The target is RaiA, a ribosome-associated translation inhibitor from Sinomicrobium; the chain used here may be a single domain of the protein.

Target sequence: MKTDVHFVKLNTSKRIEDLTVKKIDTLTKKFDWVIKADVFFKQDPSSDGKGKICEIHLSVPGPEIFASSDKTSFEASLAETLDSIRKQLNKRKQQLNPR

Starting antibody Fv: VH: QVQLVQSGAEVKKPGSSVKVSCKASGGTSDNLILSWVRQAPGQGLEWMGWIITFSGMANYAQKFQGRVIITADESSNTAYMELNSLKSEDTAVYYCAKMTFFTPVGGGGGNEQALSIWGQGTMVTVSS VL: DIVLTQTPLSLPVSLGDQASISCRSSQSLDDYNLNNELHWYLQKPGQSPKLLIYKVSNLASGVPDRFSGSGSGTDFTLKISRVEAEDLGVYFCSQDVGFPLLTFGAGTKLELK

Co-folded model of the target and the binder:
Amino acid sequence: MKTDVHFVKLNTSKRIEDLTVKKIDTLTKKFDWVIKADVFFKQDPSSDGKGKICEIHLSVPGPEIFASSDKTSFEASLAETLDSIRKQLNKRKQQLNPR
Amino acid sequence: QVQLVQSGAEVKKPGSSVKVSCKASGGTSDNLILSWVRQAPGQGLEWMGWIITFSGMANYAQKFQGRVIITADESSNTAYMELNSLKSEDTAVYYCAKMTFFTPVGGGGGNEQALSIWGQGTMVTVSS
Amino acid sequence: DIVLTQTPLSLPVSLGDQASISCRSSQSLDDYNLNNELHWYLQKPGQSPKLLIYKVSNLASGVPDRFSGSGSGTDFTLKISRVEAEDLGVYFCSQDVGFPLLTFGAGTKLELK
């Protein structure tokens, strides 16, 4: 499973990239049907005190699994986005393995 | 660009089995999802199942559960569909088809999960 | 299970006509978990199906812009602004939001009068 991390019109951060890859690898270890992950870090300068956006797209059997969060730090946005992704992965797992 | 090449036509007797191959070539073969779809003469398309070629995980339409086995050989980039206990109603063209995924572009588009690339089809005739 | 109902089943046309093909879903496809994953395929005589339109309105690579798709929820439409000879064949809608199942409509045969 491949994880691509994109910084949209932002300087890259090896620390955020390494954290993201590690957390996604850990999360997806028990979901061997995840094909790839694309992560986007964005900043919205119009957000009031927020604007650190994390989007995660998982390519999986069936509709993509997607989540996005807009918080005061990229770490906070990543954490909230991953929580939403985890819930969706568990739901999809039940649909793939009803037994 | 990936190409899907299927094995040749087969004539089978009722009660026997058929195994159709689908070889992927001409592109990256990583993390493919391949579907099998059949079409009886003069009729529509019927989805049979899919496989993730990397993991070997497969899922089947309920109608075919227990009769169909979909497998993949990652080393040869080849997927297989085996249909057992053949009946005359199983006479059809059998297609393999690849689902396409692409990287989303900033704020745009989810992945494409449509069957973008199809094999040439394999006619399987079941007759006494 | 999601059932796709195509109308008409046969659509006789003259070259140059506008054509319109409907696909109706037994369940809404724009629910949060369903994401409007409705696609259109064209199968010409003696050929494999080819992807024409994905995710309602997006043209596949190499598809001319006389083709368009629209719709949401339960009601989807494929249109051809000016039918050409290479457009003749059977059009299938499909969905993959009723995961894990893919389903197809019964097809609409576009044929000359």

The site spans a strand surface (I35, K36, F40, H57, S59), neighboring loops (W33, V60 to E64, L96) and the helical residues R92 and Q95. Binder residues are marked heavy or light, and all others belong to the target. Numbering is sequential along each chain and follows no antibody scheme.

Every structure and binding outcome here is a computational prediction, not a measurement. Each design is made from, and compared with, the best so far, called the incumbent.

Heavy G109, in CDR-H3, only grazes H57. Is the G109R design predicted to be a poorer binder than the starting antibody?

Result: No, a better one, and it becomes the incumbent. The arginine rests against F66, plausibly because its long, flat-ended side chain suits an aromatic ring. Heavy T103 gains contact with D38 and F40, and the heavy G108 backbone hydrogen-bonds to E55, although heavy P104 loosens against H57 and heavy Q113 against G62.

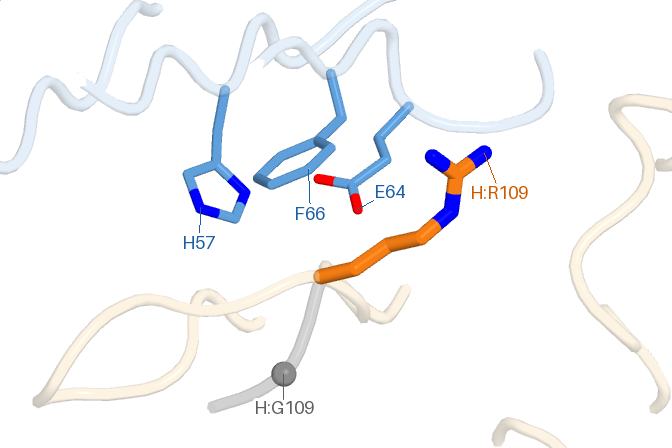
Heavy G109R near H57, E64 and F66, with the old binder overlaid on the new pose, the old residue gray, the new orange and target residues blue. In every panel, a dashed line is a polar contact in that particular model; some don't hold up in repeat predictions, and the text doesn't count them.

Heavy N31, in CDR-H1, lies against I35. Would the N31K design be expected to outcompete the incumbent?

Result: No, plausibly it would lose. No reliable pose emerges, so contacts cannot explain the setback.

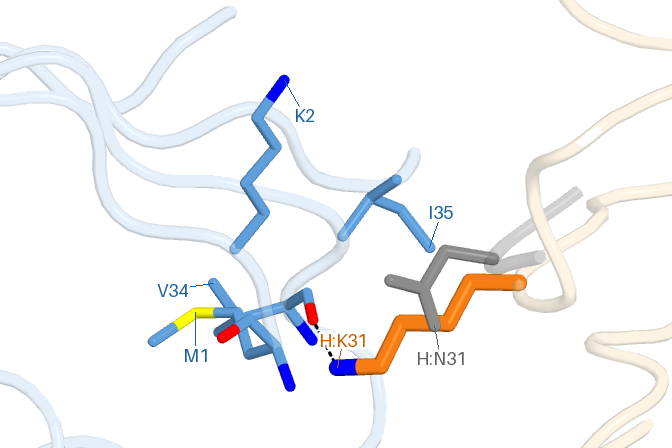
Heavy N31K with target M1, K2, V34 and I35.

In CDR-L3, light F99 covers P61, G62, P63, R92, Q95 and L96, while light P100 has no stable contact. Should F99A with P100K be considered a predicted downgrade?

Result: Yes, a downgrade, with no dependable placement. Removing so well-connected a ring is a likely cost, but this pair cannot apportion blame.

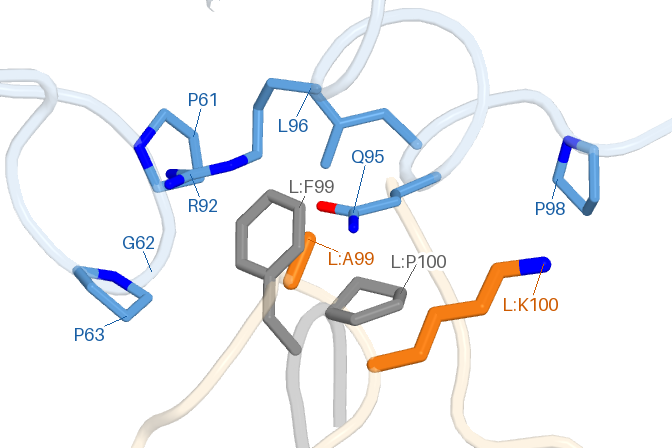
Light F99A and P100K near target P61 to P63, R92, Q95 and L96.

Heavy Q113, in CDR-H3, hydrogen-bonds to the G62 backbone. Does heavy Q113N, combined with light P100K at that noncontacting position, give a poorer predicted binder?

Result: Yes, a far poorer one, and its pose is uncertain. Asparagine may be too short to reach G62, or losing proline may unsettle CDR-L3; neither mutation is isolated.

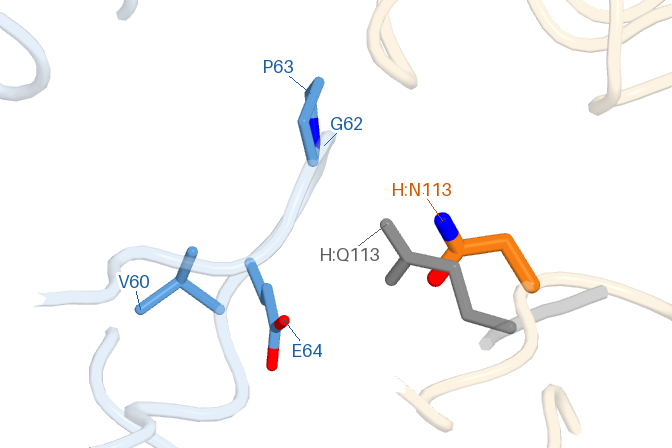
Heavy Q113N with target V60, G62, P63 and E64.

Light F99 bridges the P61 to P63 loop and R92, Q95 and L96. Would a design with F99A alone be expected to outcompete the incumbent?

Result: No, plausibly it would lose. Alanine merely brushes the loop, R92 and Q95, and no longer reaches L96. A methyl group apparently cannot fill the space the ring occupies.

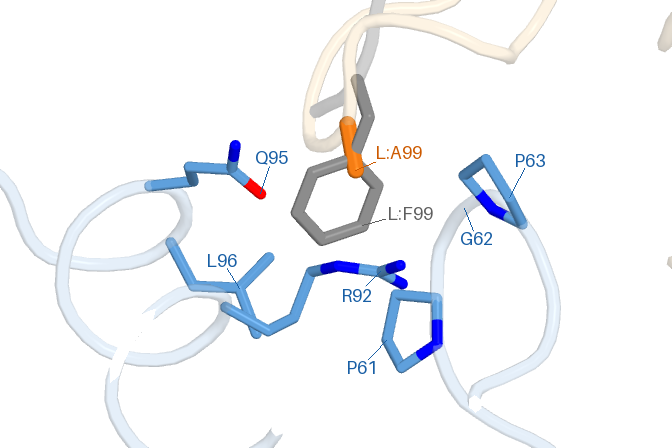
Light F99A with target P61 to P63, R92, Q95 and L96.

Heavy P104, in CDR-H3, touches F40 only faintly. Do the predictions make P104Y a downgrade?

Result: Yes, a downgrade. The complex is too uncertain for its contacts to be read, though proline may be helping to shape the loop.

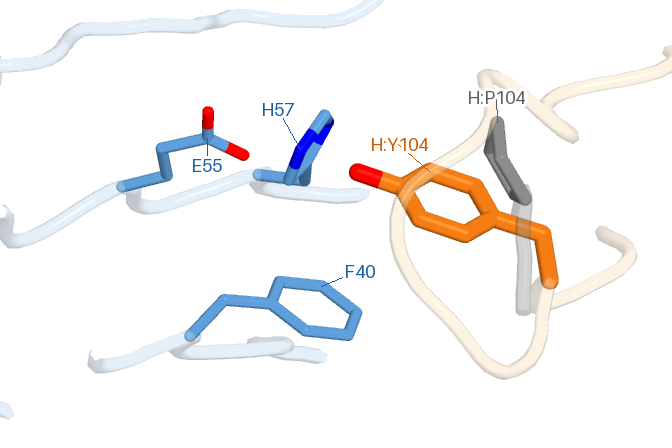
Heavy P104Y with target F40, E55 and H57.

Heavy N31 sits against I35, and light E37, in CDR-L1, makes no lasting contact. Is a design with heavy N31K and light E37Y a poorer predicted binder?

Result: No, a better one, and both mutations join the incumbent. Heavy K31 stays against I35 and hydrogen-bonds to the D32 backbone. Light Y37 leans on P63 and hydrogen-bonds to the E64 backbone. Since N31K alone loses, E37Y seems to make the difference, perhaps by replacing an acid near E64 with a ring suited to proline. Whether the lysine helps in this pairing is unresolved.

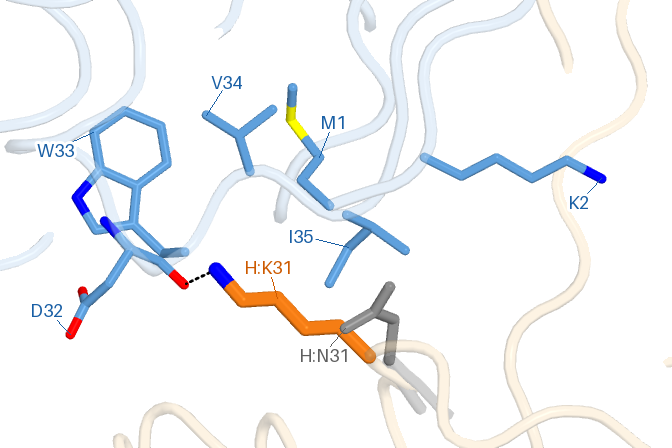
Heavy N31K with target D32, W33, V34 and I35.

Heavy I33, in CDR-H1, nestles against I35 and P61. Would the I33L design be expected to outcompete the incumbent?

Result: Yes, plausibly it would, and it takes over. Leucine keeps the same partners, while heavy I52 loses I35 and light V97 loses P63. The contacts do not explain the gain; leucine's branching may simply fit this nonpolar patch better.

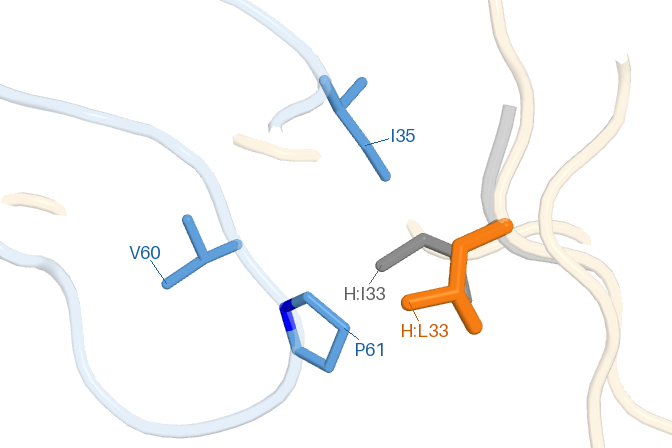
Heavy I33L with target I35, V60 and P61.

In the updated incumbent, heavy P104 skims F40 and H57. Should P104Y be considered a predicted downgrade in this setting?

Result: Yes, a large one. Tyrosine presses against both rings, and heavy M57 and light Y32 pick up L96 and P63, respectively. However, heavy G108 loses its bond to E55 and heavy R109 leaves F66. The substitution probably reshapes CDR-H3 at the expense of more useful contacts.

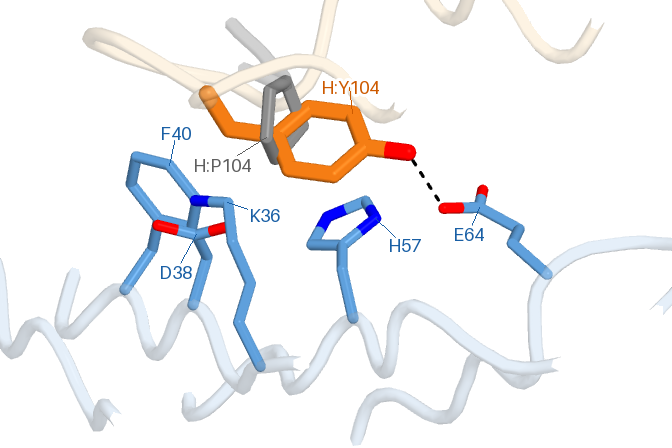
Heavy P104Y with target K36, D38, F40, H57 and E64.

Heavy L33 contacts I35 and P61, and the backbone of heavy G106, in CDR-H3, hydrogen-bonds to K42. Does L33Y with G106P make a poorer predicted binder?

Result: Yes, much poorer. Tyrosine retains I35 and P61, while proline meets V8 and F40 but drops the K42 bond. The E55 bond moves from heavy G108 to heavy G107, heavy K31 leaves I35, and heavy S55 loses its bond to D32. Crowding by tyrosine, stiffening by proline or both could be responsible.

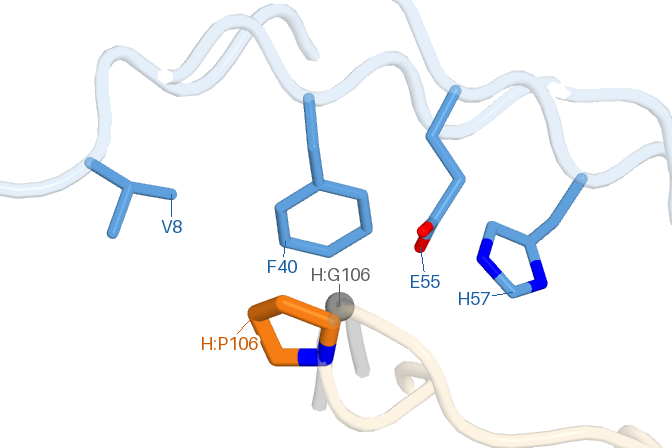
Heavy G106P with target V8, F40, E55 and H57.

Neither heavy L32 in CDR-H1 nor heavy A58 in CDR-H2 consistently touches the target. Would L32F with A58K be expected to outcompete the incumbent?

Result: Plausibly not; they look evenly matched, and the incumbent stays. Neither new side chain engages the target, which likely explains the tie.

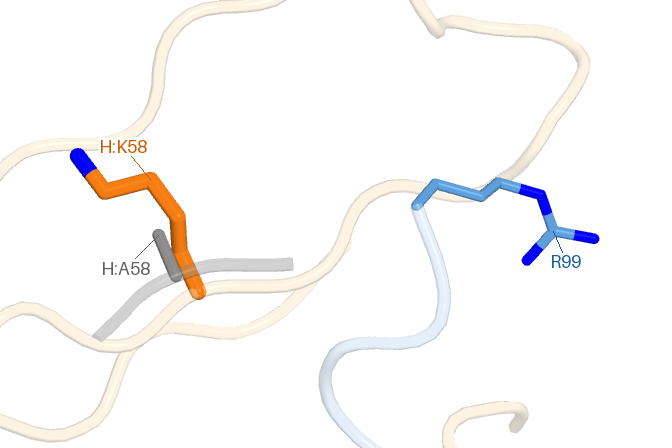
Heavy A58K with target R99.

Heavy G106 holds K42 through a backbone hydrogen bond. Do the predictions make G106N a downgrade?

Result: No, essentially a lateral move, and it is not kept. Asparagine preserves the bond and adds contact with V8, suggesting that a side chain is tolerated here but offers little.

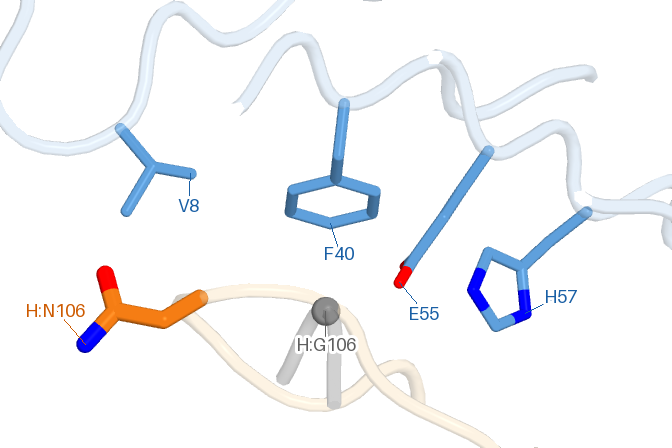
Heavy G106N with target V8, F40, E55 and H57.

Heavy L32 has no firm contact, while light F99 now rests on G62, R92, Q95 and L96. Is heavy L32T with light F99L a poorer predicted binder?

Result: No, an equivalent one, so the incumbent stands. Threonine grazes I35, leucine contacts P61, G62 and R92, and heavy S55 loses its bond to D32. Leucine may supply the nonpolar bulk that alanine lacks, though the heavy mutation could mask a cost.

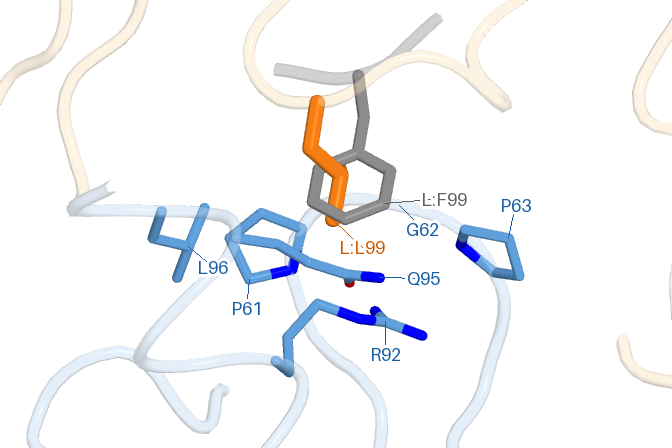
Light F99L with target P61 to P63, R92, Q95 and L96.

Heavy F101, in CDR-H3, lies across I35, S59 and V60. Would the F101R design be expected to outcompete the incumbent?

Result: No, plausibly it would lose by a wide margin. Arginine retains only S59, and the bonds from heavy Q113 to G62 and heavy S55 to D32 disappear. A charged group probably suits this largely nonpolar spot poorly.

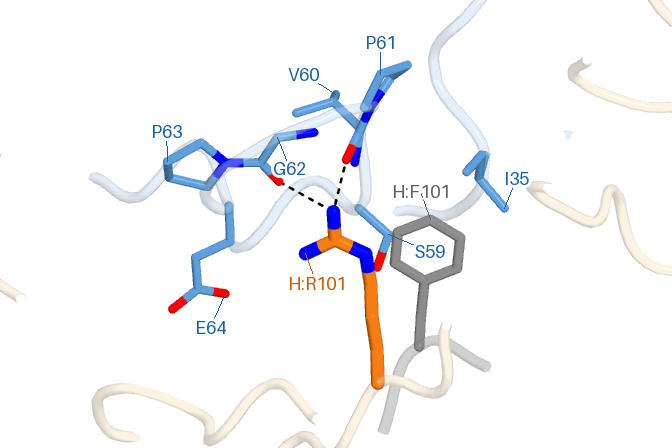
Heavy F101R with target I35 and S59 to E64.

Heavy P104 lightly touches F40 and H57, and the heavy G108 backbone bonds to E55. Should P104Y with G108R be considered a predicted downgrade?

Result: Yes, a downgrade. The pose shifts and neither new residue finds a steady partner. Heavy R109 trades F66 for F40, while heavy G110 and heavy S55 lose their bonds to E64 and D32. A disturbed CDR-H3 again seems likely, but the share due to G108R is unclear.

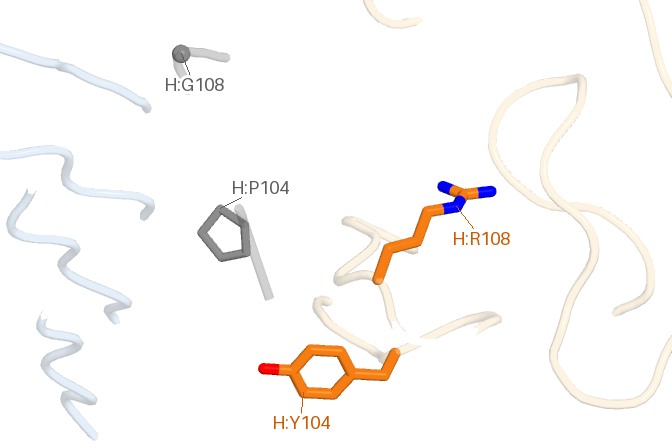
Heavy P104Y and G108R, with the old binder overlaid on the new pose and no target residue near enough to draw.

Heavy F101 sits on I35, S59 and V60. Is the F101W design predicted to be a poorer binder?

Result: No, an equivalent one, and the incumbent remains. Tryptophan keeps the same partners, so a larger aromatic appears acceptable. Nearby changes may cancel out: heavy I52 gains I35 and heavy M57 gains L96, while heavy L33 loses I35 and heavy K31 loses a bond to the V34 backbone.

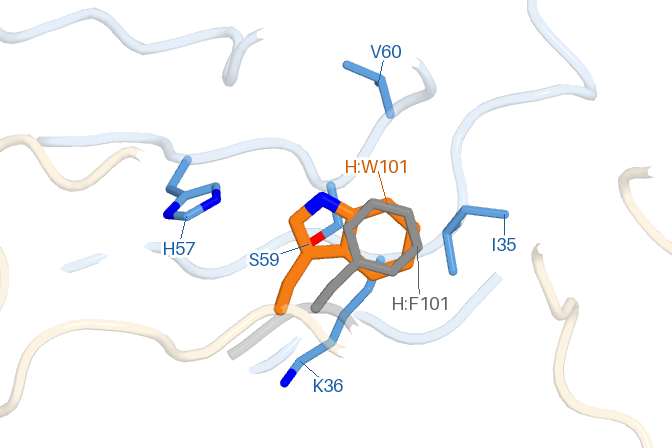
Heavy F101W with target I35, K36, H57, S59 and V60.

The best design overall carries heavy N31K, I33L and G109R with light E37Y. It is predicted to be far better than the start, with moderate confidence in its interface.

Final sequences: VH: QVQLVQSGAEVKKPGSSVKVSCKASGGTSDKLLLSWVRQAPGQGLEWMGWIITFSGMANYAQKFQGRVIITADESSNTAYMELNSLKSEDTAVYYCAKMTFFTPVGGGRGNEQALSIWGQGTMVTVSS VL: DIVLTQTPLSLPVSLGDQASISCRSSQSLDDYNLNNYLHWYLQKPGQSPKLLIYKVSNLASGVPDRFSGSGSGTDFTLKISRVEAEDLGVYFCSQDVGFPLLTFGAGTKLELK

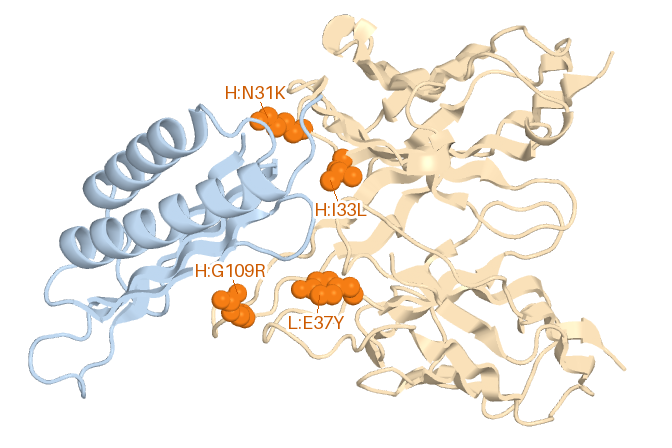
The final complex, with the target pale blue, the binder pale orange and side chains that differ from the start as orange spheres.

The predictions favor nonpolar cover around I35, V60 and P61: leucine at heavy 33 and phenylalanine or tryptophan at heavy 101. Heavy W50, I52 and M57 extend that cover toward W33 and L96, though they are never varied. Light 99 appears to need a bulky hydrophobic side chain between the G62 loop and R92, and tyrosine at light 37 suits P63 and the E64 backbone.

The models also favor arginine at heavy 109 against F66, within a CDR-H3 that keeps P104 and its backbone bonds to K42, E55 and E64. Heavy Q113 bonds to the G62 backbone, and heavy K31 and S55 bond to D32, although their individual worth is unsettled.

The predictions argue against arginine at heavy 101, alanine at light 99, tyrosine at heavy 104 and heavy N31K without light E37Y. Heavy L33Y with G106P, and heavy Q113N with light P100K, are disfavored as pairs. Added contact appears to be worth little when it displaces the contacts CDR-H3 already makes.